User: How can a small helical binder cover a surface where greasy side chains lie beside charged groups and backbone that would otherwise bond to water? My target is an archaeal enzyme of the isoleucine patch superfamily (carbonic anhydrase/acetyltransferase).

Target: MLYPFGDKKPSVPESTFIAETACVIGDVSIGEKSSIWFNSVVRGDRGKIIIGRGCNIQDSAVIHADESNVEIGNGVTIGHGCVMHGCLVKDNALIGMNATILHRAEIGESAIIGAGALVPPGHKIPANSVVFGIPCKHVRTTTEADLQIIKNTLKNYEELTEKYLKMKGKH

Starting minibinder, 66 residues: NAFLDRLTPRQRAEYDELMRYEIALAYAMREMFGGMSDEQFERNLKMGRDAVTAEYRKKVEAEDAQ

This is the structural model for those sequences.
């Protein structure tokens, strides 16, 4: 469901899937061929949220702009149950399920945040880094296998998005 | 032998922690990919573990140069 907040309302193109039980509120702009899955909350009521093209925000994720804007680039995967708060996530990053990204944190291009990890406020994760833990620490640089998994995940969700949009388009 | 046997207790504990993280990461990544064969998983795990080892070796070499 899309909800206004004051004079701001979500901007969502027809090619982007929003699950019936997802809530997208306020100053939110989402690019083409993205998807917001079931029970997710994307709330731009204290700041702006920009989500690029080809992103997937998996089930039960929470994205909130709280004084800091949220900027998510292109081809970003936000795993199930993630909490994203006022952060910057660059292209092709993969945020593992149940990870927490706190305000003003920056996630570099093609970085991988391990499942359940916590990125502290203001923390900057370099491009092509793999981090894990609470608080997160550097584990290694991304491998070709990692990059292939990122690409495959994006492709899988692109296909799934098209399928769900067809189901939704049945009059 | 060789490299791992020369680590101090602190260095070995740190290396072992990174390796535990890598193993956990590999399972989580497999879950996300869906349908990854055992053979592909083992190859990916080997690549990740080798990357941890190579990077940790560089870190130790930098510490030794100080």
């Amino acid at each position: 469901m899309l909800y206004p907040f004051g004079d701001k309302k979500p901007s969502v193109p027809e090619s982007t899937f929003i699950a019936e039980t997802a809530c997208v509120i306020g100053d939110v702009s989402i690019g083409e061929k993205s998807s917001i899955w079931f029970n997710s909350v994307v709330r731009g009521d204290r700041g702006k949220i920009i989500i690029g093209r080809g992103c997937n925000i998996q089930d039960s994720a929470v994205i909130h702009a709280d004084e800091s804007n949220v900027e998510i680039g292109n081809g970003v995967t936000i795993g199930h149950g993630c909490v994203m708060h006022g952060c910057l996530v660059k292209d092709n990053a993969l945020i593992g399920m149940n990870a927490t990204i706190l305000h003003r944190a920056e996630i570099g291009e093609s970085a991988i945040i391990g499942a359940g990890a916590l990125v502290p406020p203001g923390h900057k994760i370099p491009a092509n880094s793999v981090v894990f833990g609470i608080p997160c620490k550097h584990v290694r640089t991304t491998t070709e296998a990692d990059l292939q998994i990122i690409k495959n995940t994006l492709k899988n969700y692109e296909e799934l998005t098209e399928k769900y949009l067809k189901m939704k388009g049945k009059h | 032998n060789a490299f791992l046997d020369r680590l101090t207790p602190r260095q070995r504990a740190e290396y072992d922690e990174l390796m535990r993280y890598e193993i956990a990461l590999a399972y989580a990544m497999r879950e996300m990919f869906g349908g990854m064969s055992d053979e592909q998983f083992e190859r990916n795990l080997k690549m990740g573990r080798d990357a941890v080892t190579a990077e940790y070796r560089k870190k130790v070499e930098a510490e030794d140069a100080q």

Reply: It has to fit the nonpolar parts while giving partners to any polar groups it buries. The structures here are predicted, and the binding outcomes are computed from their interfaces, not measured.

User: Assess whether the binder substitutions Tyr21Glu and Met32Gln together damage binding.

Reply: Both lie in helix 2, where Tyr21 rests against target Phe132, Lys137 and Val139, and Met32 against target Leu94. Predicted binding is stable, and the starting design remains the running best. Glu21 keeps only Phe132, while Gln32 meets target Gly96 and Met97, hydrogen bonding to the latter's backbone. That gain may offset the lost ring.

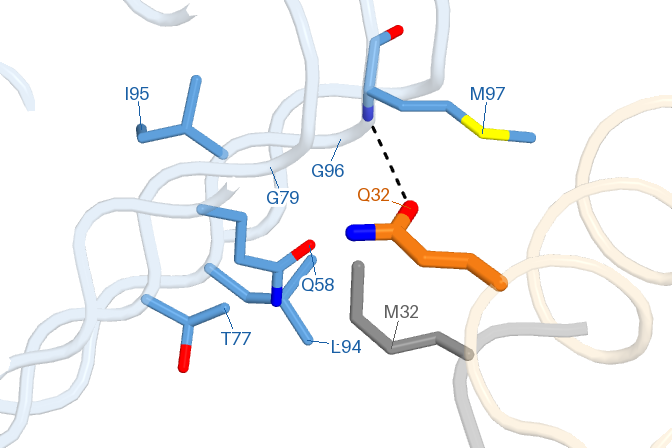
Met32Gln near target Leu94, Gly96 and Met97, with the old side chain gray, the new one orange and target residues blue. Here and below, any dashes link polar atoms that lie close in one sampled model; the text goes by what most predictions agree on, which may be fewer bonds.

User: Does the Glu17Ser variant show enhanced affinity over the running best?

Reply: Glu17, in helix 2, forms a salt bridge with target Lys137. Predicted affinity is comparable, so Glu17 stays. Serine makes no lasting contact, which suggests that this bridge contributes little.

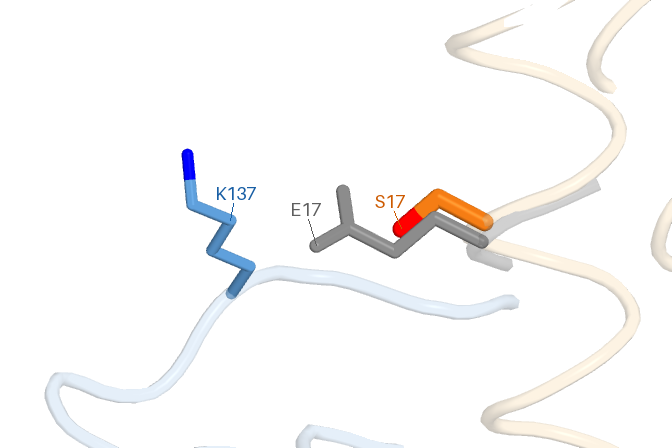
Glu17Ser beside target Lys137.

User: Does Glu22Met weaken or strengthen the binder's grip?

Reply: Glu22, in helix 2, lies against target Arg140 and pairs with its charge. The substitution greatly weakens the predicted grip and is dropped. The variant cannot be placed reliably on the target, plausibly because neutral methionine cannot replace the salt bridge.

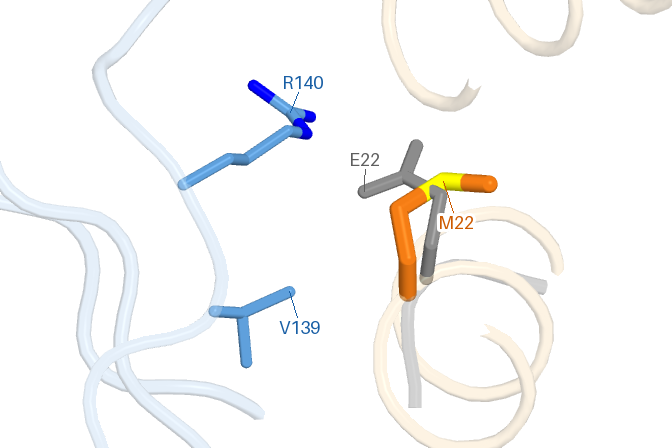
Glu22Met near target Val139 and Arg140.

User: Assess whether Glu17Trp damages binding.

Reply: This again replaces the salt bridge partner of target Lys137. Predicted binding suffers, so Glu17 stays. Trp17 leans on Lys137, which gains a bridge to binder Glu14 but loses contact with binder Tyr21. Since serine is tolerated, intruding bulk is a likelier cause than lost charge.

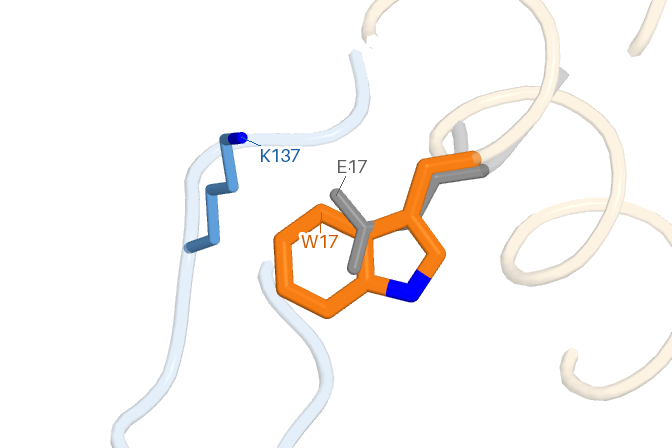
Glu17Trp beside target Lys137.

User: Does Met47Ala enhance affinity over the running best?

Reply: Met47, in helix 3, covers target Thr143 and Ala145. Computed affinity is comparable, and Met47 is retained. Alanine only grazes Thr143, so the long side chain appears dispensable.

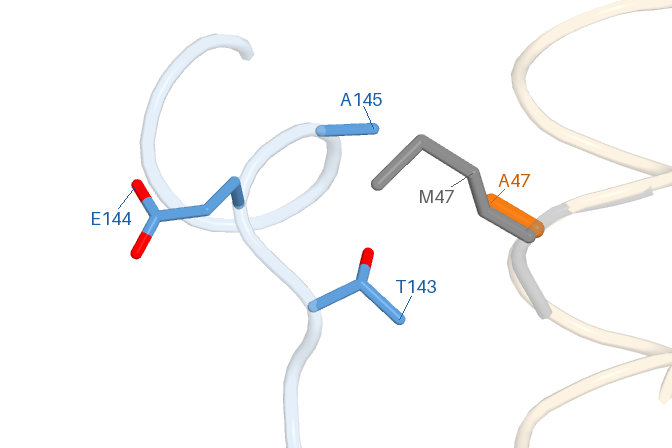
Met47Ala near target Thr143, Glu144 and Ala145.

User: Tell me whether Glu55Arg weakens or strengthens the grip.

Reply: From helix 3, Glu55 touches target Arg140 and hydrogen bonds to target His138 and Thr141, including the threonine's backbone. The modelled grip is far weaker, so Glu55 stays. No dependable bound arrangement emerges. Arginine probably cannot accept those hydrogen bonds, and it would bring positive charge close to Arg140.

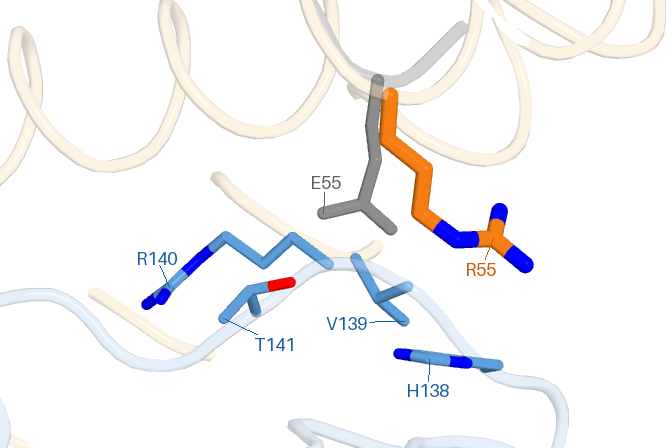
Glu55Arg near target His138, Arg140 and Thr141.

User: Assess whether Leu18Asp with Met29Ala damages binding.

Reply: In helix 2, Leu18 only brushes target Lys137, His138 and Val139, while Met29 nestles among target Leu94, Ile112 and Ile149. Predicted binding suffers severely, and both are discarded. The binder's placement becomes uncertain. Lost hydrophobic packing, the added charge or both could be responsible.

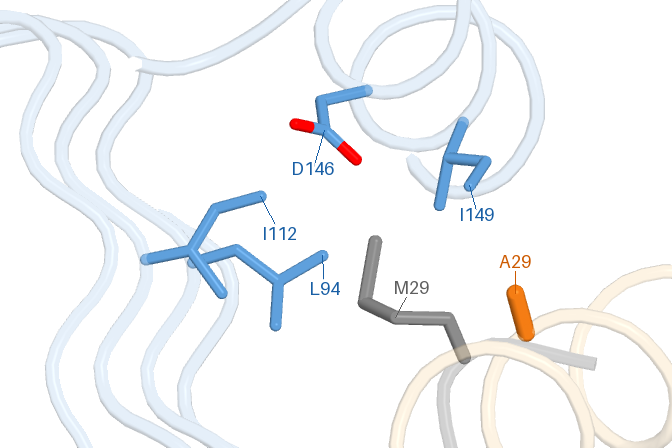
Met29Ala among target Leu94, Ile112 and Ile149.

User: Does the Leu25Ile variant show enhanced affinity?

Reply: Leu25, in helix 2, touches target Val130. Predicted affinity is enhanced, and this variant becomes the running best. Ile25 keeps Val130 and adds target Phe132 and Val139. Isoleucine branches closer to the backbone, which seems to fit the same nonpolar volume more snugly against these strands.

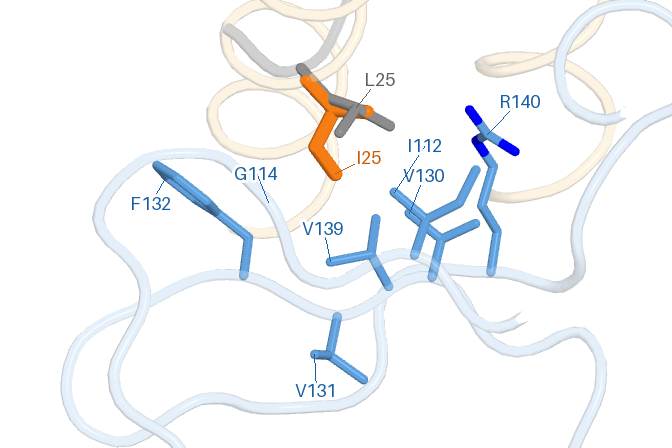
Leu25Ile against target Val130, Phe132 and Val139.

User: Do Ile25Met and Phe33Tyr together weaken or strengthen the grip?

Reply: Ile25 has those three strand contacts, and Phe33, further along helix 2, meets target Ile149 and Asn152. The pair weakens the predicted grip and is dropped. Met25 keeps its partners and adds target Gly114, while Tyr33 hydrogen bonds to Asn152 but leaves Ile149. Methionine's flexibility or that lost packing may outweigh the additions.

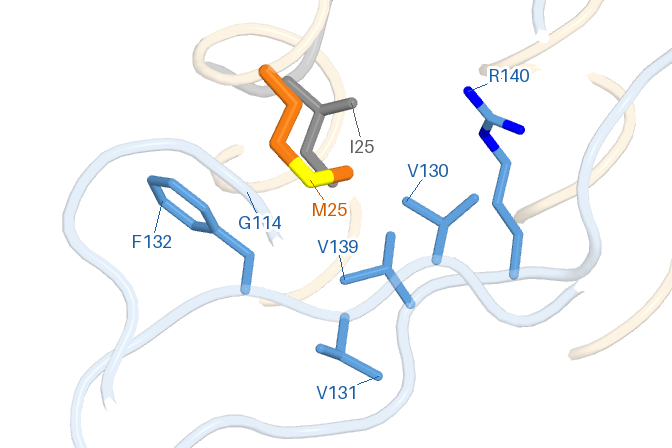
Ile25Met near target Gly114, Val130, Phe132 and Val139.

User: Assess whether Ile25Met damages binding when paired with Phe33Leu.

Reply: Ile25 and Phe33 start from the same contacts. Predicted binding suffers again, so both stay. Met25 sits as before, Leu33 touches target Ile149 and Thr153, and binder Met29, Met47 and Ala51 each lose some packing. Met25 is the shared suspect, but neither variant separates it from the loss of Phe33.

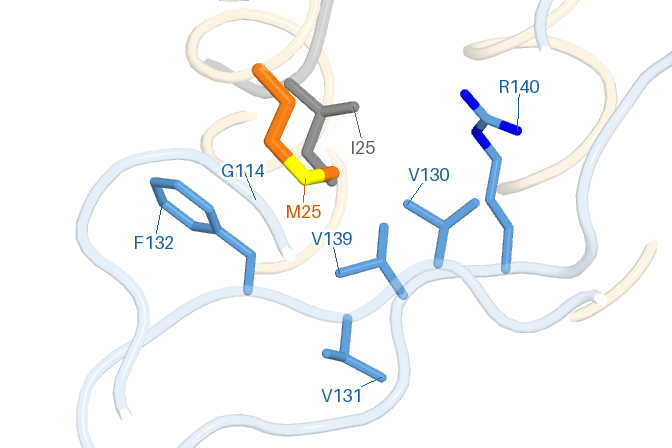
Ile25Met with target Val130, Phe132 and Val139.

User: Does Tyr21Phe enhance affinity over the running best?

Reply: Tyr21 now contacts target Phe132, Gly133, Lys137 and Val139. Expected affinity is comparable, and tyrosine is retained. Phenylalanine keeps all but Gly133, suggesting that the hydroxyl matters little.

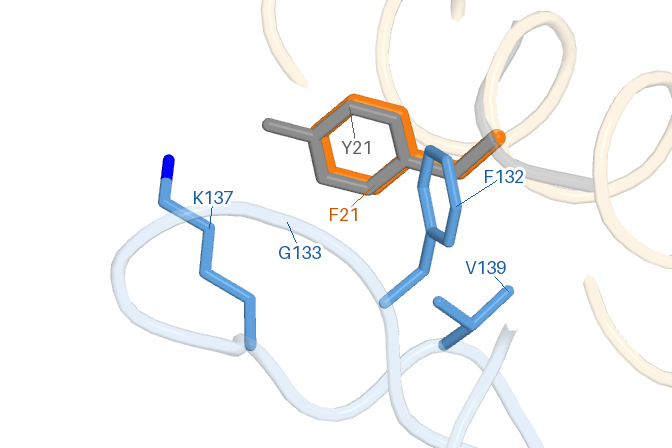
Tyr21Phe near target Phe132, Gly133, Lys137 and Val139.

User: Does Leu18Phe loosen or tighten the grip?

Reply: Leu18 skims target Lys137, His138 and Val139. The predicted grip loosens, so leucine stays. Phe18 presses on Lys137, which loses contact with binder Tyr21. As with Trp17, a large ring seems to disturb its neighbor's packing.

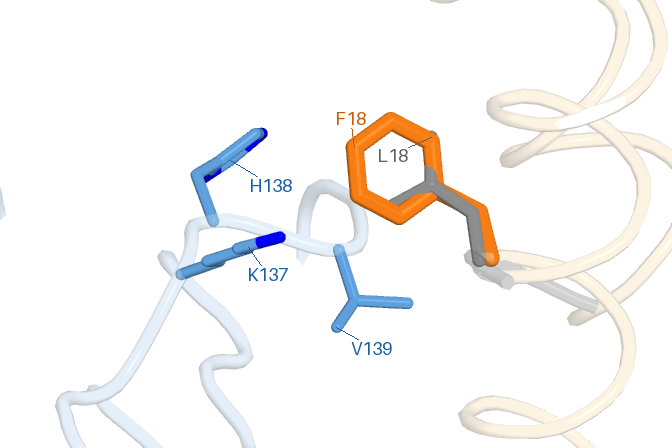
Leu18Phe beside target Lys137, His138 and Val139.

User: Assess whether Tyr21Phe with Met32Glu damages binding.

Reply: Tyr21 covers the patch around target Phe132, and Met32 touches target Leu94. Modelled binding is stable, leaving the running best unchanged. Phe21 again gives up only target Gly133, while Glu32 hydrogen bonds to the backbone of target Met97, a residue that binder Glu31 now also touches. Position 32 apparently can trade nonpolar packing for a polar contact.

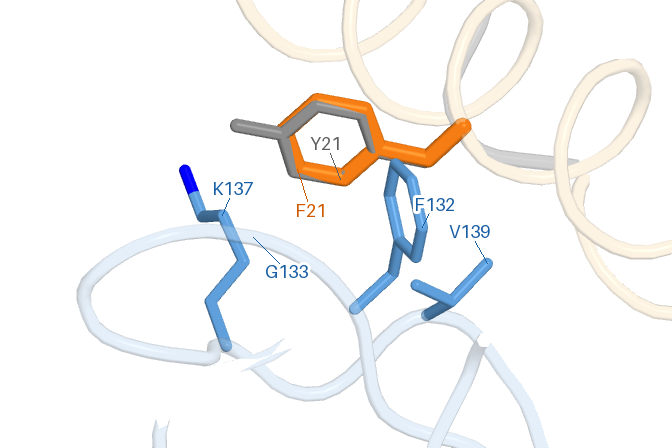
Tyr21Phe with target Phe132, Lys137 and Val139.

User: Does the Tyr21Leu variant show enhanced affinity?

Reply: Tyr21 spans target Phe132, Gly133, Lys137 and Val139. Predicted affinity is diminished, and tyrosine stays. Leucine reaches the same residues as phenylalanine, so the contacts alone do not explain the difference. A flat ring may cover this surface better.

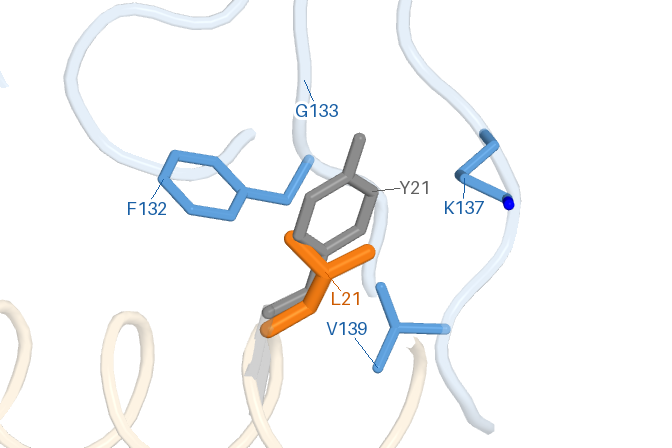
Tyr21Leu near target Phe132, Lys137 and Val139.

User: Tell me whether Arg6Ser with Glu55Asp weakens or strengthens the grip.

Reply: Arg6, in helix 1, has no persistent target contact, while Glu55 bonds to target His138 and Thr141 and rests on Arg140 and Thr141. The pair strengthens the predicted grip, and both enter the running best. Ser6 also stays off the target, and Asp55 preserves the hydrogen bonds. A shorter acid may give up less freedom in making them, though neither substitution is tested alone.

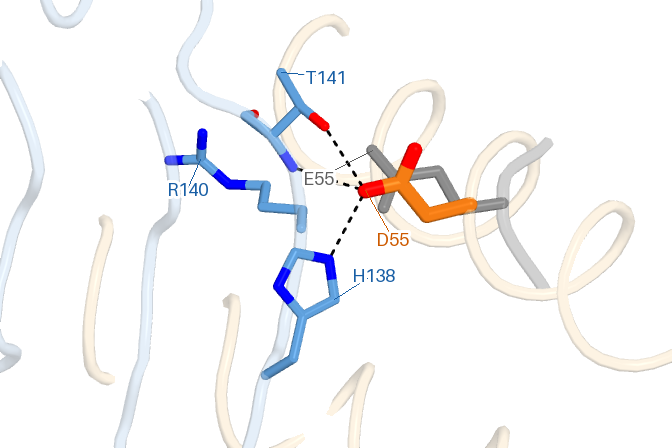
Glu55Asp near target His138, Arg140 and Thr141.

User: Assess whether Tyr21Phe with Gly48His damages binding.

Reply: Tyr21 lies on target Phe132, Lys137 and Val139, and Gly48, in helix 3, hardly reaches target Arg140 and Thr143. Predicted binding suffers greatly, and neither is kept. Phe21 exchanges Lys137 for target Gly133, while His48 hydrogen bonds to target Arg140, Thr143 and Asp146. Those added bonds do not explain a loss. Since Phe21 is tolerated in earlier variants, crowding by histidine is the likelier cause, though it is not isolated.

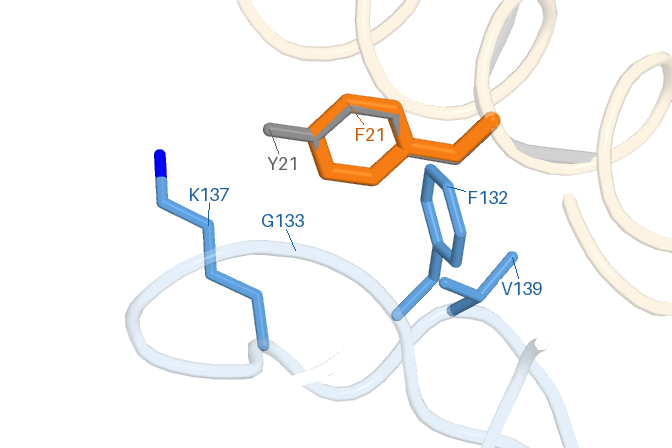
Tyr21Phe beside target Phe132, Gly133, Lys137 and Val139.

User: Does Tyr21Glu alone enhance affinity over the running best?

Reply: It removes the ring from target Phe132, Lys137 and Val139. Computed affinity is sharply diminished, so tyrosine stays. Glu21 touches Phe132 and forms a salt bridge with Lys137, apparently a poor exchange for aromatic packing. Its earlier tolerance may reflect help from Gln32 or the different background sequence.

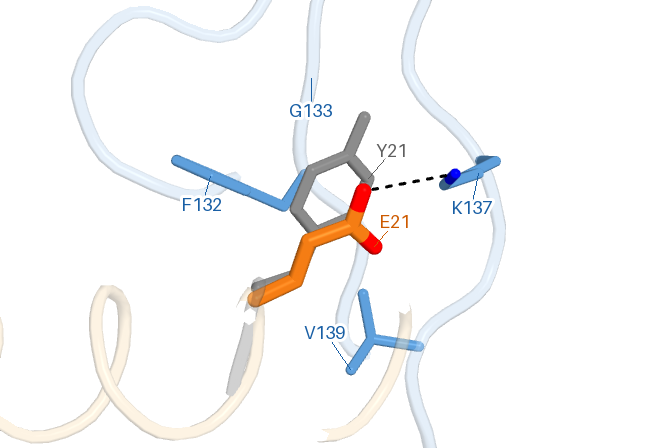
Tyr21Glu near target Phe132, Lys137 and Val139.

User: Do Asn1Ser and Lys58Ala weaken or strengthen the grip?

Reply: Neither Asn1, at the binder's tip, nor Lys58, in helix 3, holds on to the target. The predicted grip is essentially unchanged, and the running best stands. The replacements make no regular contact either, which probably explains the indifference.

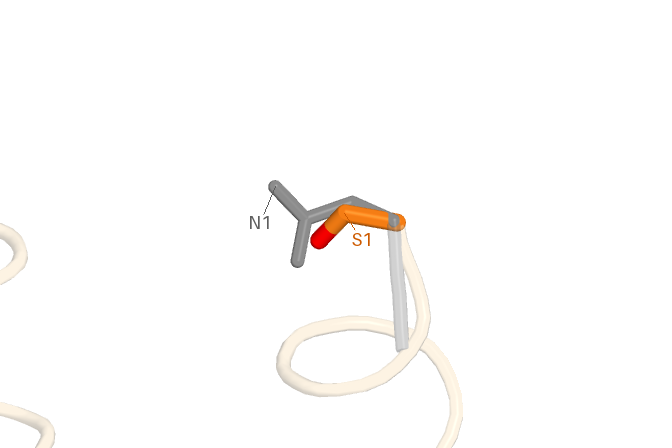
Asn1Ser, with no target residue near enough to draw.

User: Assess whether Met36Ser with Asp55Gln damages binding.

Reply: Met36, in a loop, touches target Ile149, while Asp55 bonds to target His138 and Thr141 and lies against Arg140. Predicted binding suffers badly, and both substitutions are dropped. Ser36 loses Ile149 and binder Val52 loses target Val139, although Gln55 keeps the hydrogen bonds. Lost packing, lost negative charge near Arg140 or both may be responsible.

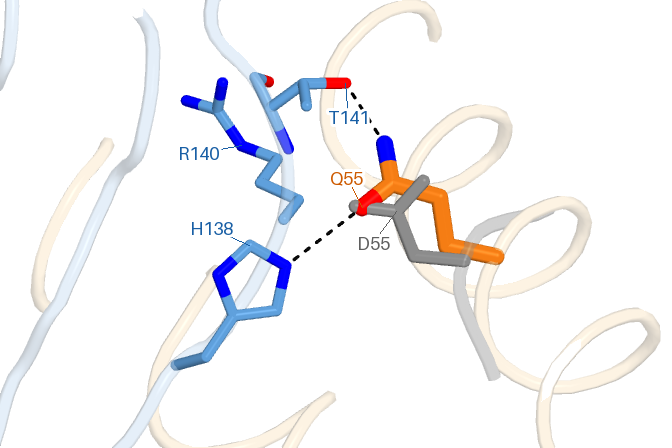
Asp55Gln near target His138, Arg140 and Thr141.

User: Which design is best overall?

Reply: It carries Arg6Ser, Leu25Ile and Glu55Asp, and is predicted to bind far better than the start, with a confidently modelled interface.

Final sequence: NAFLDSLTPRQRAEYDELMRYEIAIAYAMREMFGGMSDEQFERNLKMGRDAVTADYRKKVEAEDAQ

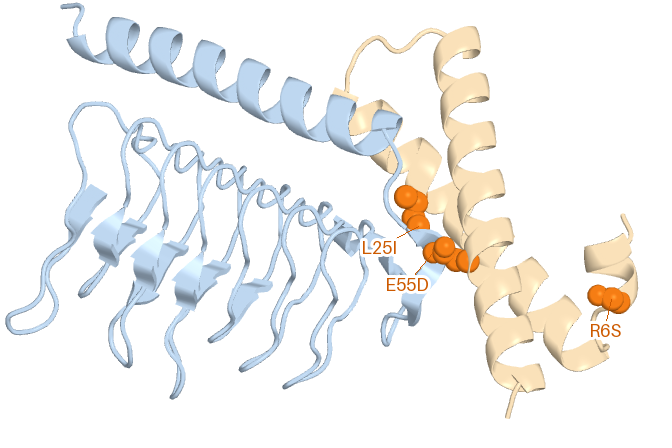
The final complex, with the target pale blue, the binder pale orange and the side chains changed by Arg6Ser, Leu25Ile and Glu55Asp as orange spheres.

User: What does this target want from a binder?

Reply: The predictions favor a nonpolar face on binder helix 2, with Ile25 and an aromatic ring at 21 covering target Val130, Phe132 and Val139. They also favor keeping binder Met29, Phe33 and Met36 around target Ile149, though that evidence comes only from paired substitutions.

Around target Arg140 they favor acids: binder Glu22 for the salt bridge, and a carboxylate at 55 to bond with target His138 and Thr141, with aspartate doing best alongside Ser6. Binder positions 17 and 47 tolerate smaller side chains, and 32 accepts polar ones in the pairs tried.

The predictions argue against large rings at binder positions 17 and 18, removing the charge at 22, reversing it at 55 and, less certainly, methionine at 25 or bulk at 48. On this surface, a close fit appears to matter more than extra contacts.